Student: The target is a bacterial enamine/imine deaminase: MSRRTVNASNAAAVGPYSHATWAGDLLFCSGQTPLDPSNGKLVDGNVADQTRQCFDNLFQVLEAAGLEPDDVVSVNVYLTDMDDFAQMNEIYATRFSSPYPARTTIGCASLPLGARIEIGLTAKRHS

The starting binder is a nanobody: DVQLVESGGGLVQPGGSLRLSCAASESTFSGRNMAWYRQGPGEQRELVAVITGSGITDYADSVKGRFTISRDNAKNMVYLLMSNLRPEDTAVYYCNRLYGRPWGQGTQVTVSS

Folding the sequences together gives this model.
Amino acid sequence: MSRRTVNASNAAAVGPYSHATWAGDLLFCSGQTPLDPSNGKLVDGNVADQTRQCFDNLFQVLEAAGLEPDDVVSVNVYLTDMDDFAQMNEIYATRFSSPYPARTTIGCASLPLGARIEIGLTAKRHS
Amino acid sequence: DVQLVESGGGLVQPGGSLRLSCAASESTFSGRNMAWYRQGPGEQRELVAVITGSGITDYADSVKGRFTISRDNAKNMVYLLMSNLRPEDTAVYYCNRLYGRPWGQGTQVTVSS
Repeated sequence: MSRRTVNASNAAAVGPYSHATWAGDLLFCSGQTPLDPSNGKLVDGNVADQTRQCFDNLFQVLEAAGLEPDDVVSVNVYLTDMDDFAQMNEIYATRFSSPYPARTTIGCASLPLGARIEIGLTAKRHS
Repeated sequence: DVQLVESGGGLVQPGGSLRLSCAASESTFSGRNMAWYRQGPGEQRELVAVITGSGITDYADSVKGRFTISRDNAKNMVYLLMSNLRPEDTAVYYCNRLYGRPWGQGTQVTVSS
């Protein structure tokens, strides 16, 4: 009786968590900072660049689980500065097709490694 | 299954241009965000450009200003116009719906002097 986990093949963040876990047909993905898996550091860009990297990291986890962005049902976006919302949203709008997943966006005091954005999501398989 | 046919690759000198084409089935294409990816030798596949069903675009920083993604909804076609090509653009280029499966065979682009 153990947790069914998913981890992307890259050597992304190390810690006491999995990239995702299954609960029945629901896949719960850990939040992803905009860590570049090729060098292990946050991308040096503006929040749009960091948003792109967060989604790239999350979608690699989805791929490892056999899922696609269209399987996403809920997204959480965490920003350290709500003035960044518009830049984040511009990229966000290119990462999902209508009809869109549910979304919550909040401001927070800080994020790991000094990131400006972190994104988490939940997906559902349809088998 | 998904039917994706990439074409238009080839050997080109630095600074040159190519136009890639992607024919997709209606079930893969209609209403979907479409994308071009590339994979260089020994590298992971990377997202290069995205175009939404309504025509909004986004580009990787490495290709901004040099590449243009477009679509023809009547023909279920996606295009990538590549200008000012560099040796680091050498890769197999793939199209798909954004993070879709399965992948086509891709089209090879080689930029060499």

Where do they meet?

Tutor: At a helical patch of the target, including Arg52, Phe59, Asp70, Thr94 and Arg95, and the loops beside it. Numbering is sequential along each chain, not an antibody scheme. All structures and binding outcomes here are computed, not measured.

Student: Binder Thr52 in CDR2 rests against target Thr94, which binder Ile56 grazes. Is binding lower or higher after threonine 52 to asparagine and isoleucine 56 to leucine?

Tutor: Predicted higher, so this becomes the parent sequence, the best so far. Asn52 hydrogen-bonds to the backbone of target Ala93 and Phe96, which may explain the gain, although the edits come together. Leu56 stays peripheral.

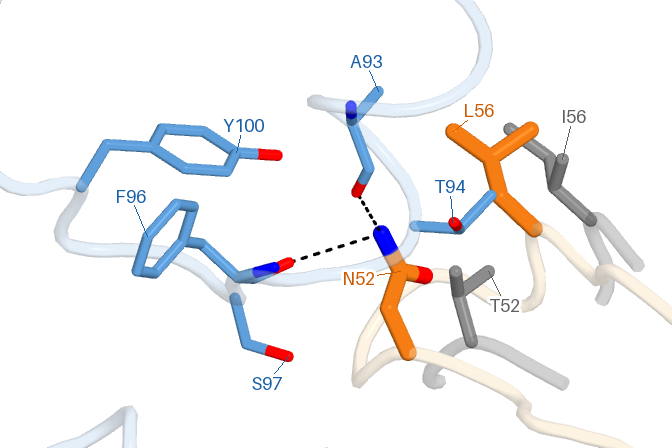
Threonine 52 to asparagine and isoleucine 56 to leucine (old gray, new orange), near target Ala93, Thr94 and Phe96 (blue). Throughout, dashed lines are the polar contacts of just the one model drawn; some don't hold up in repeat predictions, and the text doesn't count them.

Student: Binder Asp58 in CDR2 forms salt bridges with target Arg52 and Arg95 and touches Thr94. Does aspartate 58 to glutamate outperform the parent sequence?

Tutor: No, it is predicted to underperform badly, with no reliable pose. The charge is unchanged, so the extra length probably fits poorly between the arginines.

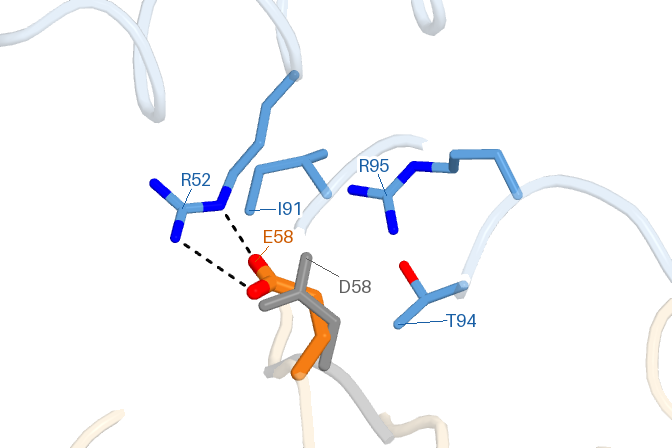
Aspartate 58 to glutamate, near target Arg52 and Arg95.

Student: Binder Ser30 in CDR1 has no stable contact, while Gly53's backbone in CDR2 hydrogen-bonds to target Ser97. Serine 30 to arginine with glycine 53 to phenylalanine: keep or toss?

Tutor: Toss; predicted binding worsens sharply. Neither new residue engages the target, and that hydrogen bond disappears. The ring may be too bulky, but either edit could be responsible.

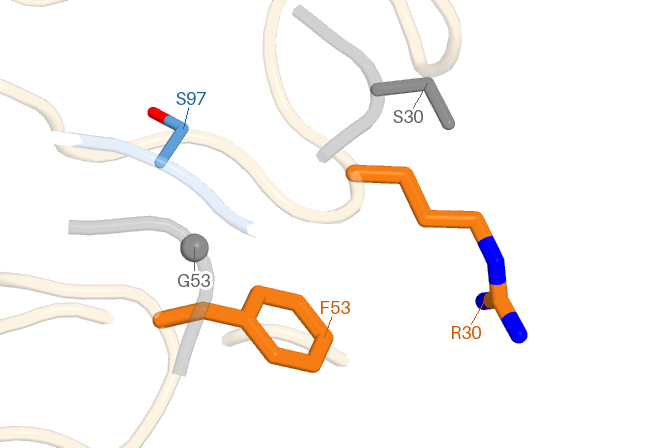
Glycine 53 to phenylalanine and serine 30 to arginine, with target Ser97.

Student: Binder Arg32 in CDR1 forms a salt bridge with target Asp70, and Leu56 brushes target Ala93 and Thr94. Lower or higher after arginine 32 to asparagine and leucine 56 to lysine?

Tutor: Much lower, as modelled. Lys56 lies against target Glu90 and Thr94, but neutral Asn32 only skims Asp70. Losing that bridge plausibly contributes, even though binder Arg97 now pairs with Asp70.

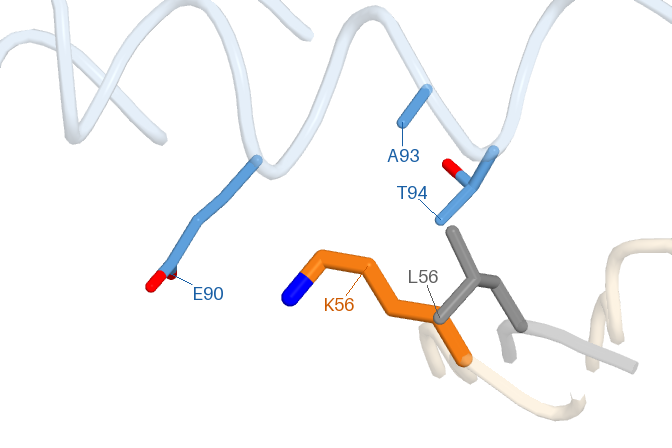
Leucine 56 to lysine, near target Glu90 and Thr94.

Student: Binder Asn52 holds the backbone of target Ala93 and Phe96. Does asparagine 52 to threonine beat the parent sequence?

Tutor: No, it is predicted to underperform. Threonine touches target Thr94 but makes neither hydrogen bond. With Leu56 unchanged, this isolates a benefit from asparagine, whose longer amide side chain apparently reaches the backbone.

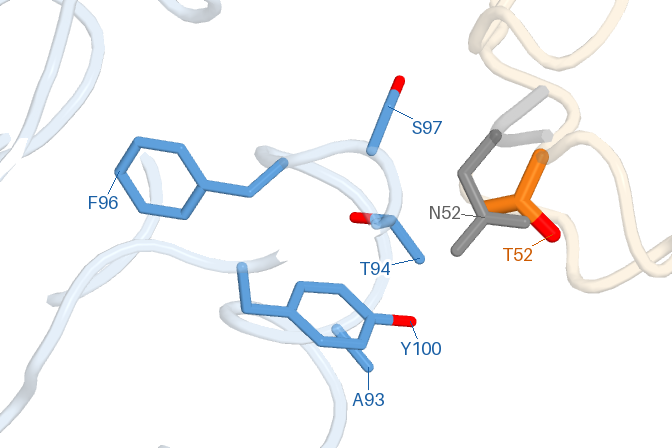
Asparagine 52 to threonine, near target Ala93, Thr94 and Phe96.

Student: Binder Arg32 pairs with target Asp70. Arginine 32 to tyrosine: keep or toss?

Tutor: Toss; computed binding falls steeply. Tyrosine makes only glancing contact with target Asp70 and Ser97. As a lone edit, it suggests that a neutral ring cannot replace the charge.

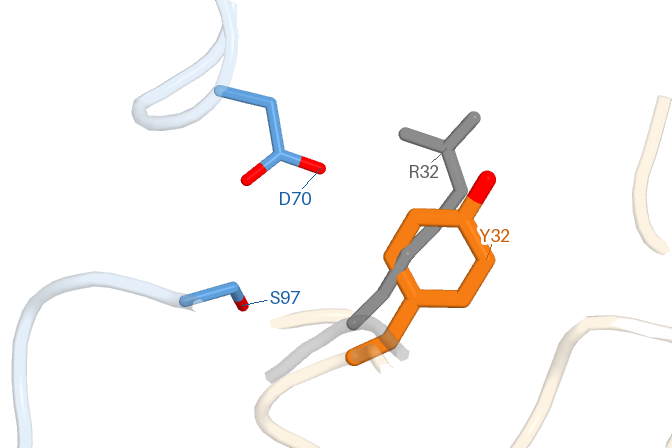
Arginine 32 to tyrosine, near target Asp70 and Ser97.

Student: Binder Leu98 in CDR3 sits against target Pro69 and Arg95. Lower or higher after leucine 98 to phenylalanine?

Tutor: Predicted higher, and this is the new parent sequence. The ring retains both contacts and adds target Phe59, probably covering this largely nonpolar patch more fully.

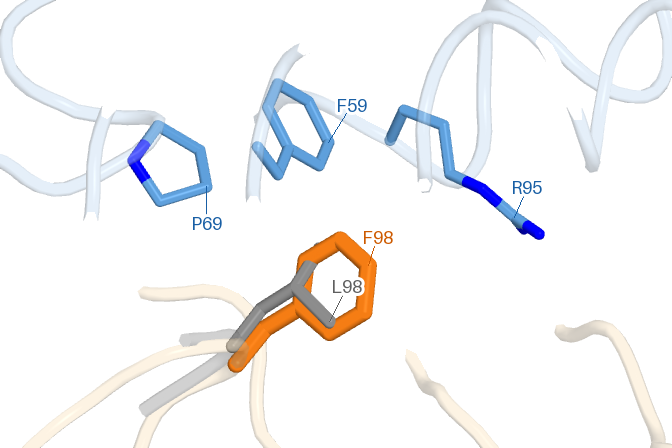
Leucine 98 to phenylalanine, near target Phe59, Pro69 and Arg95.

Student: Does arginine 32 to lysine, at the binder's bridge to target Asp70, outperform the parent sequence?

Tutor: No, they are predicted to perform alike, so arginine stays. Lysine preserves the salt bridge, suggesting that positive charge matters more here than exact shape.

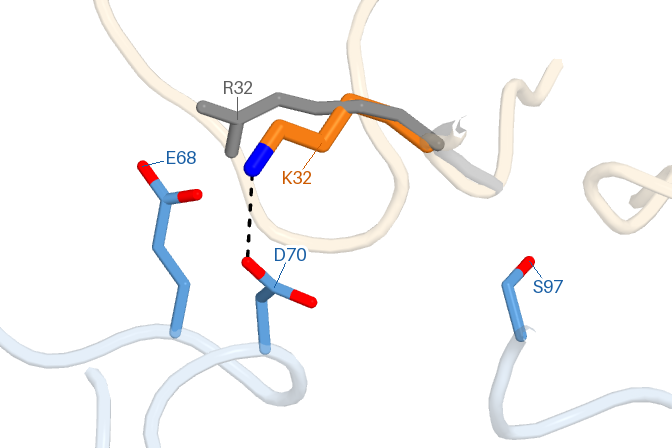
Arginine 32 to lysine, near target Glu68, Asp70 and Ser97.

Student: Binder Arg32 pairs with target Asp70, and Asp58 with target Arg52 and Arg95. Arginine 32 to histidine with aspartate 58 to leucine: keep or toss?

Tutor: Toss; predicted binding is far worse, with no trustworthy placement. Histidine is mostly neutral and leucine uncharged, so both positions probably lose their salt bridges.

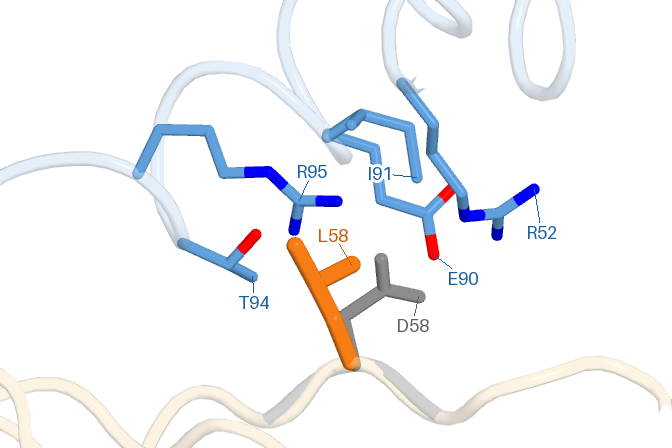
Aspartate 58 to leucine, laid onto the parent sequence's pose, near target Arg52 and Arg95.

Student: Binder Asp58 bridges those arginines, and Phe98 contacts target Phe59, Pro69 and Arg95. Lower or higher after aspartate 58 to phenylalanine and phenylalanine 98 to leucine?

Tutor: Predicted far lower, and the pose is uncertain. Leu98 is compatible with a defined pose in earlier mutants, so losing the aspartate is the likelier cause.

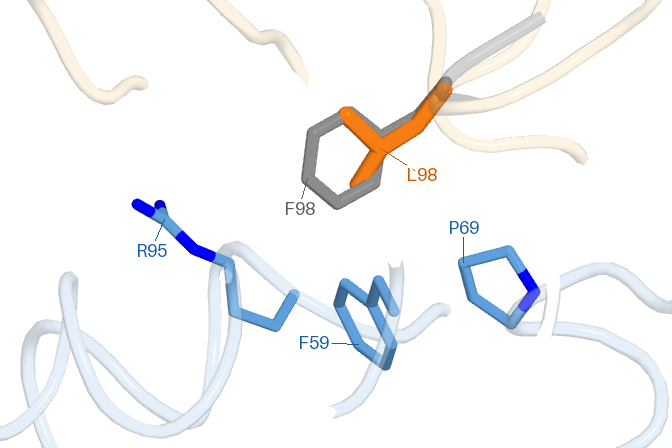
Phenylalanine 98 to leucine, laid onto the parent sequence's pose, near target Phe59, Pro69 and Arg95.

Student: Binder Gly100 in CDR3 just brushes target Glu68. Does glycine 100 to serine outperform the parent sequence?

Tutor: No, they are modelled as about equal, and glycine stays. Serine hydrogen-bonds to Glu68, but perhaps that merely replaces a bond to water.

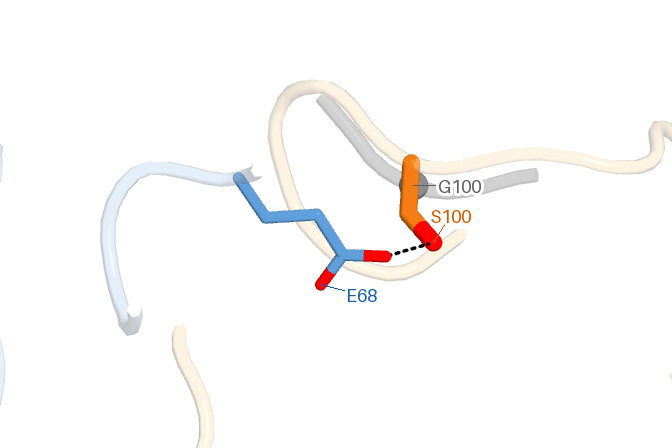
Glycine 100 to serine, near target Glu68.

Student: Binder Phe98 covers target Phe59, Pro69 and Arg95. Phenylalanine 98 to asparagine: keep or toss?

Tutor: Toss; expected binding drops sharply. Asparagine still meets Phe59 and Pro69 but loses Arg95, while binder Tyr99 slips off Pro69. A small polar amide probably suits this surface poorly.

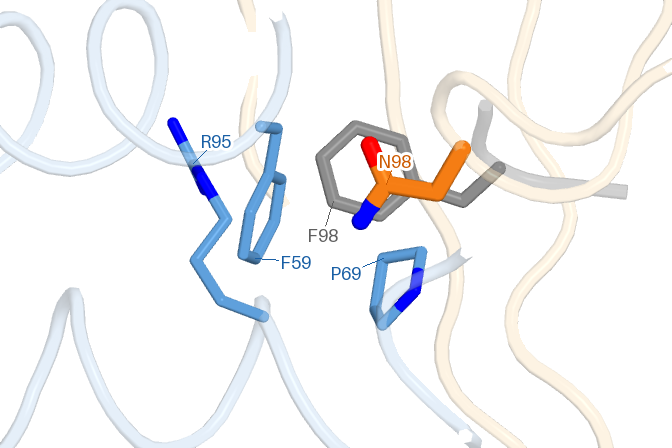
Phenylalanine 98 to asparagine, near target Phe59, Pro69 and Arg95.

Student: Binder Asn52 bonds to the target backbone, and Arg101 in CDR3 pairs with target Glu63. Lower or higher after asparagine 52 to arginine and arginine 101 to leucine?

Tutor: Predicted much lower, without a dependable pose. Arginine may be too long for the backbone site, and leucine cannot form a salt bridge; their effects cannot be separated.

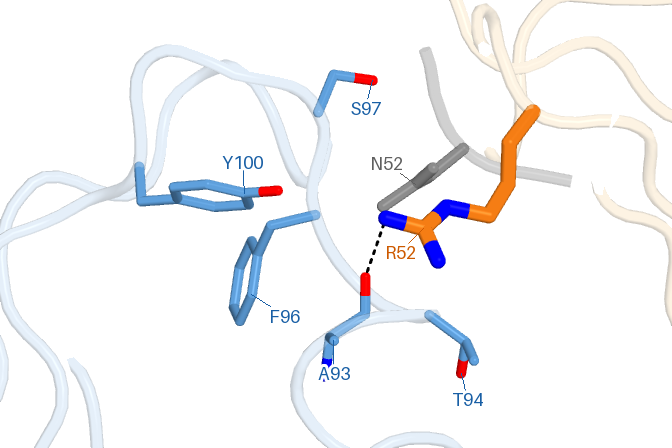
Asparagine 52 to arginine, near target Ala93, Thr94 and Phe96.

Student: Binder Asp58 pairs with target Arg52 and Arg95, while neighboring Tyr59 has no lasting contact. Does aspartate 58 to serine with tyrosine 59 to arginine beat the parent sequence?

Tutor: No, it is predicted to fall far short, with no convincing pose. Removing an acid and adding a base near two arginines is probably unfavorable.

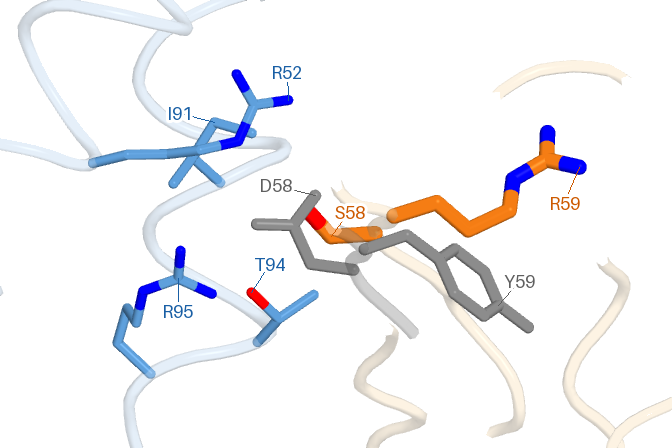
Aspartate 58 to serine and tyrosine 59 to arginine, near target Arg52 and Arg95.

Student: Binder Asp58 holds that arginine pair, and Gly100 grazes target Glu68. Aspartate 58 to serine with glycine 100 to glutamate: keep or toss?

Tutor: Toss; modelled binding worsens greatly, again with no settled pose. Serine lacks the bridging charge, and the new glutamate could also repel Glu68.

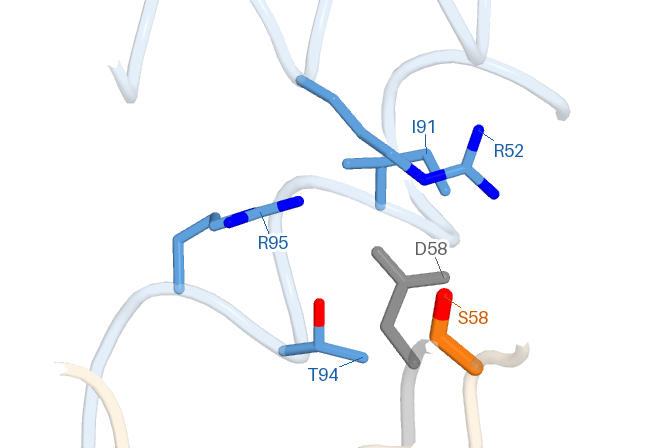
Aspartate 58 to serine, near target Arg52 and Arg95.

Student: Binder Asn33 in CDR1 hydrogen-bonds to target Thr94, Arg95 and Ser97 and touches Phe96. Binder Gly53's backbone bonds to target Ser97. Lower or higher after asparagine 33 to valine and glycine 53 to serine?

Tutor: Predicted higher, so both are carried forward. Val33 rests on Phe96 and bonds to Ser97 through its own backbone. Ser53 keeps its backbone bond to Ser97 and adds another hydrogen bond. Asparagine's bonds vanish and binder Phe98 leaves target Pro69, so contacts don't fully explain the gain, and neither edit earns sole credit.

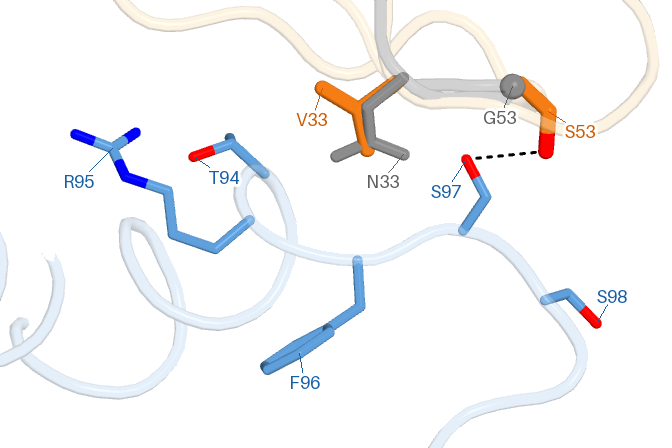
Asparagine 33 to valine and glycine 53 to serine, near target Phe96 and Ser97.

Student: Which design is best overall?

Tutor: That mutant, which has a confidently modelled interface and is predicted to bind far better than the start: DVQLVESGGGLVQPGGSLRLSCAASESTFSGRVMAWYRQGPGEQRELVAVINSSGLTDYADSVKGRFTISRDNAKNMVYLLMSNLRPEDTAVYYCNRFYGRPWGQGTQVTVSS

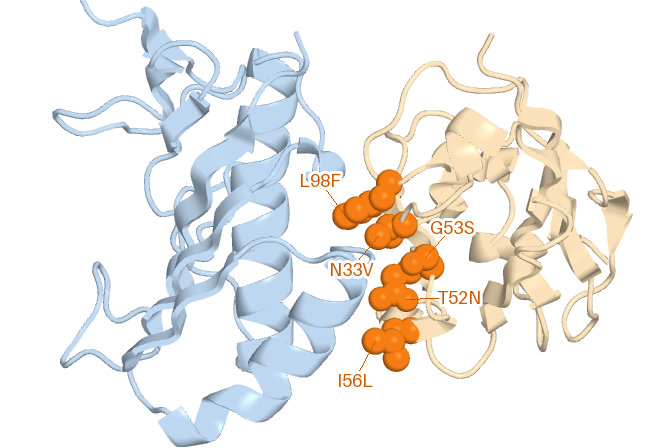
The final complex, target pale blue and binder pale orange, with side chains that differ from the start as orange spheres.

Student: What does this target want from a binder?

Tutor: The predictions favor aspartate at binder position 58, facing target Arg52 and Arg95, and arginine or lysine at 32, facing target Asp70. They favor asparagine at 52 for the backbone of target Ala93 and Phe96, phenylalanine at 98 against target Phe59 and Arg95, and Val33 together with Ser53 beside target Phe96 and Ser97. Binder Arg97, Tyr99 and Arg101 also line the interface, though none is edited alone.

They argue against lengthening or neutralizing binder Asp58, removing the charge at 32, putting a small polar residue at 98 and, less certainly, adding bulk at 52 or 53.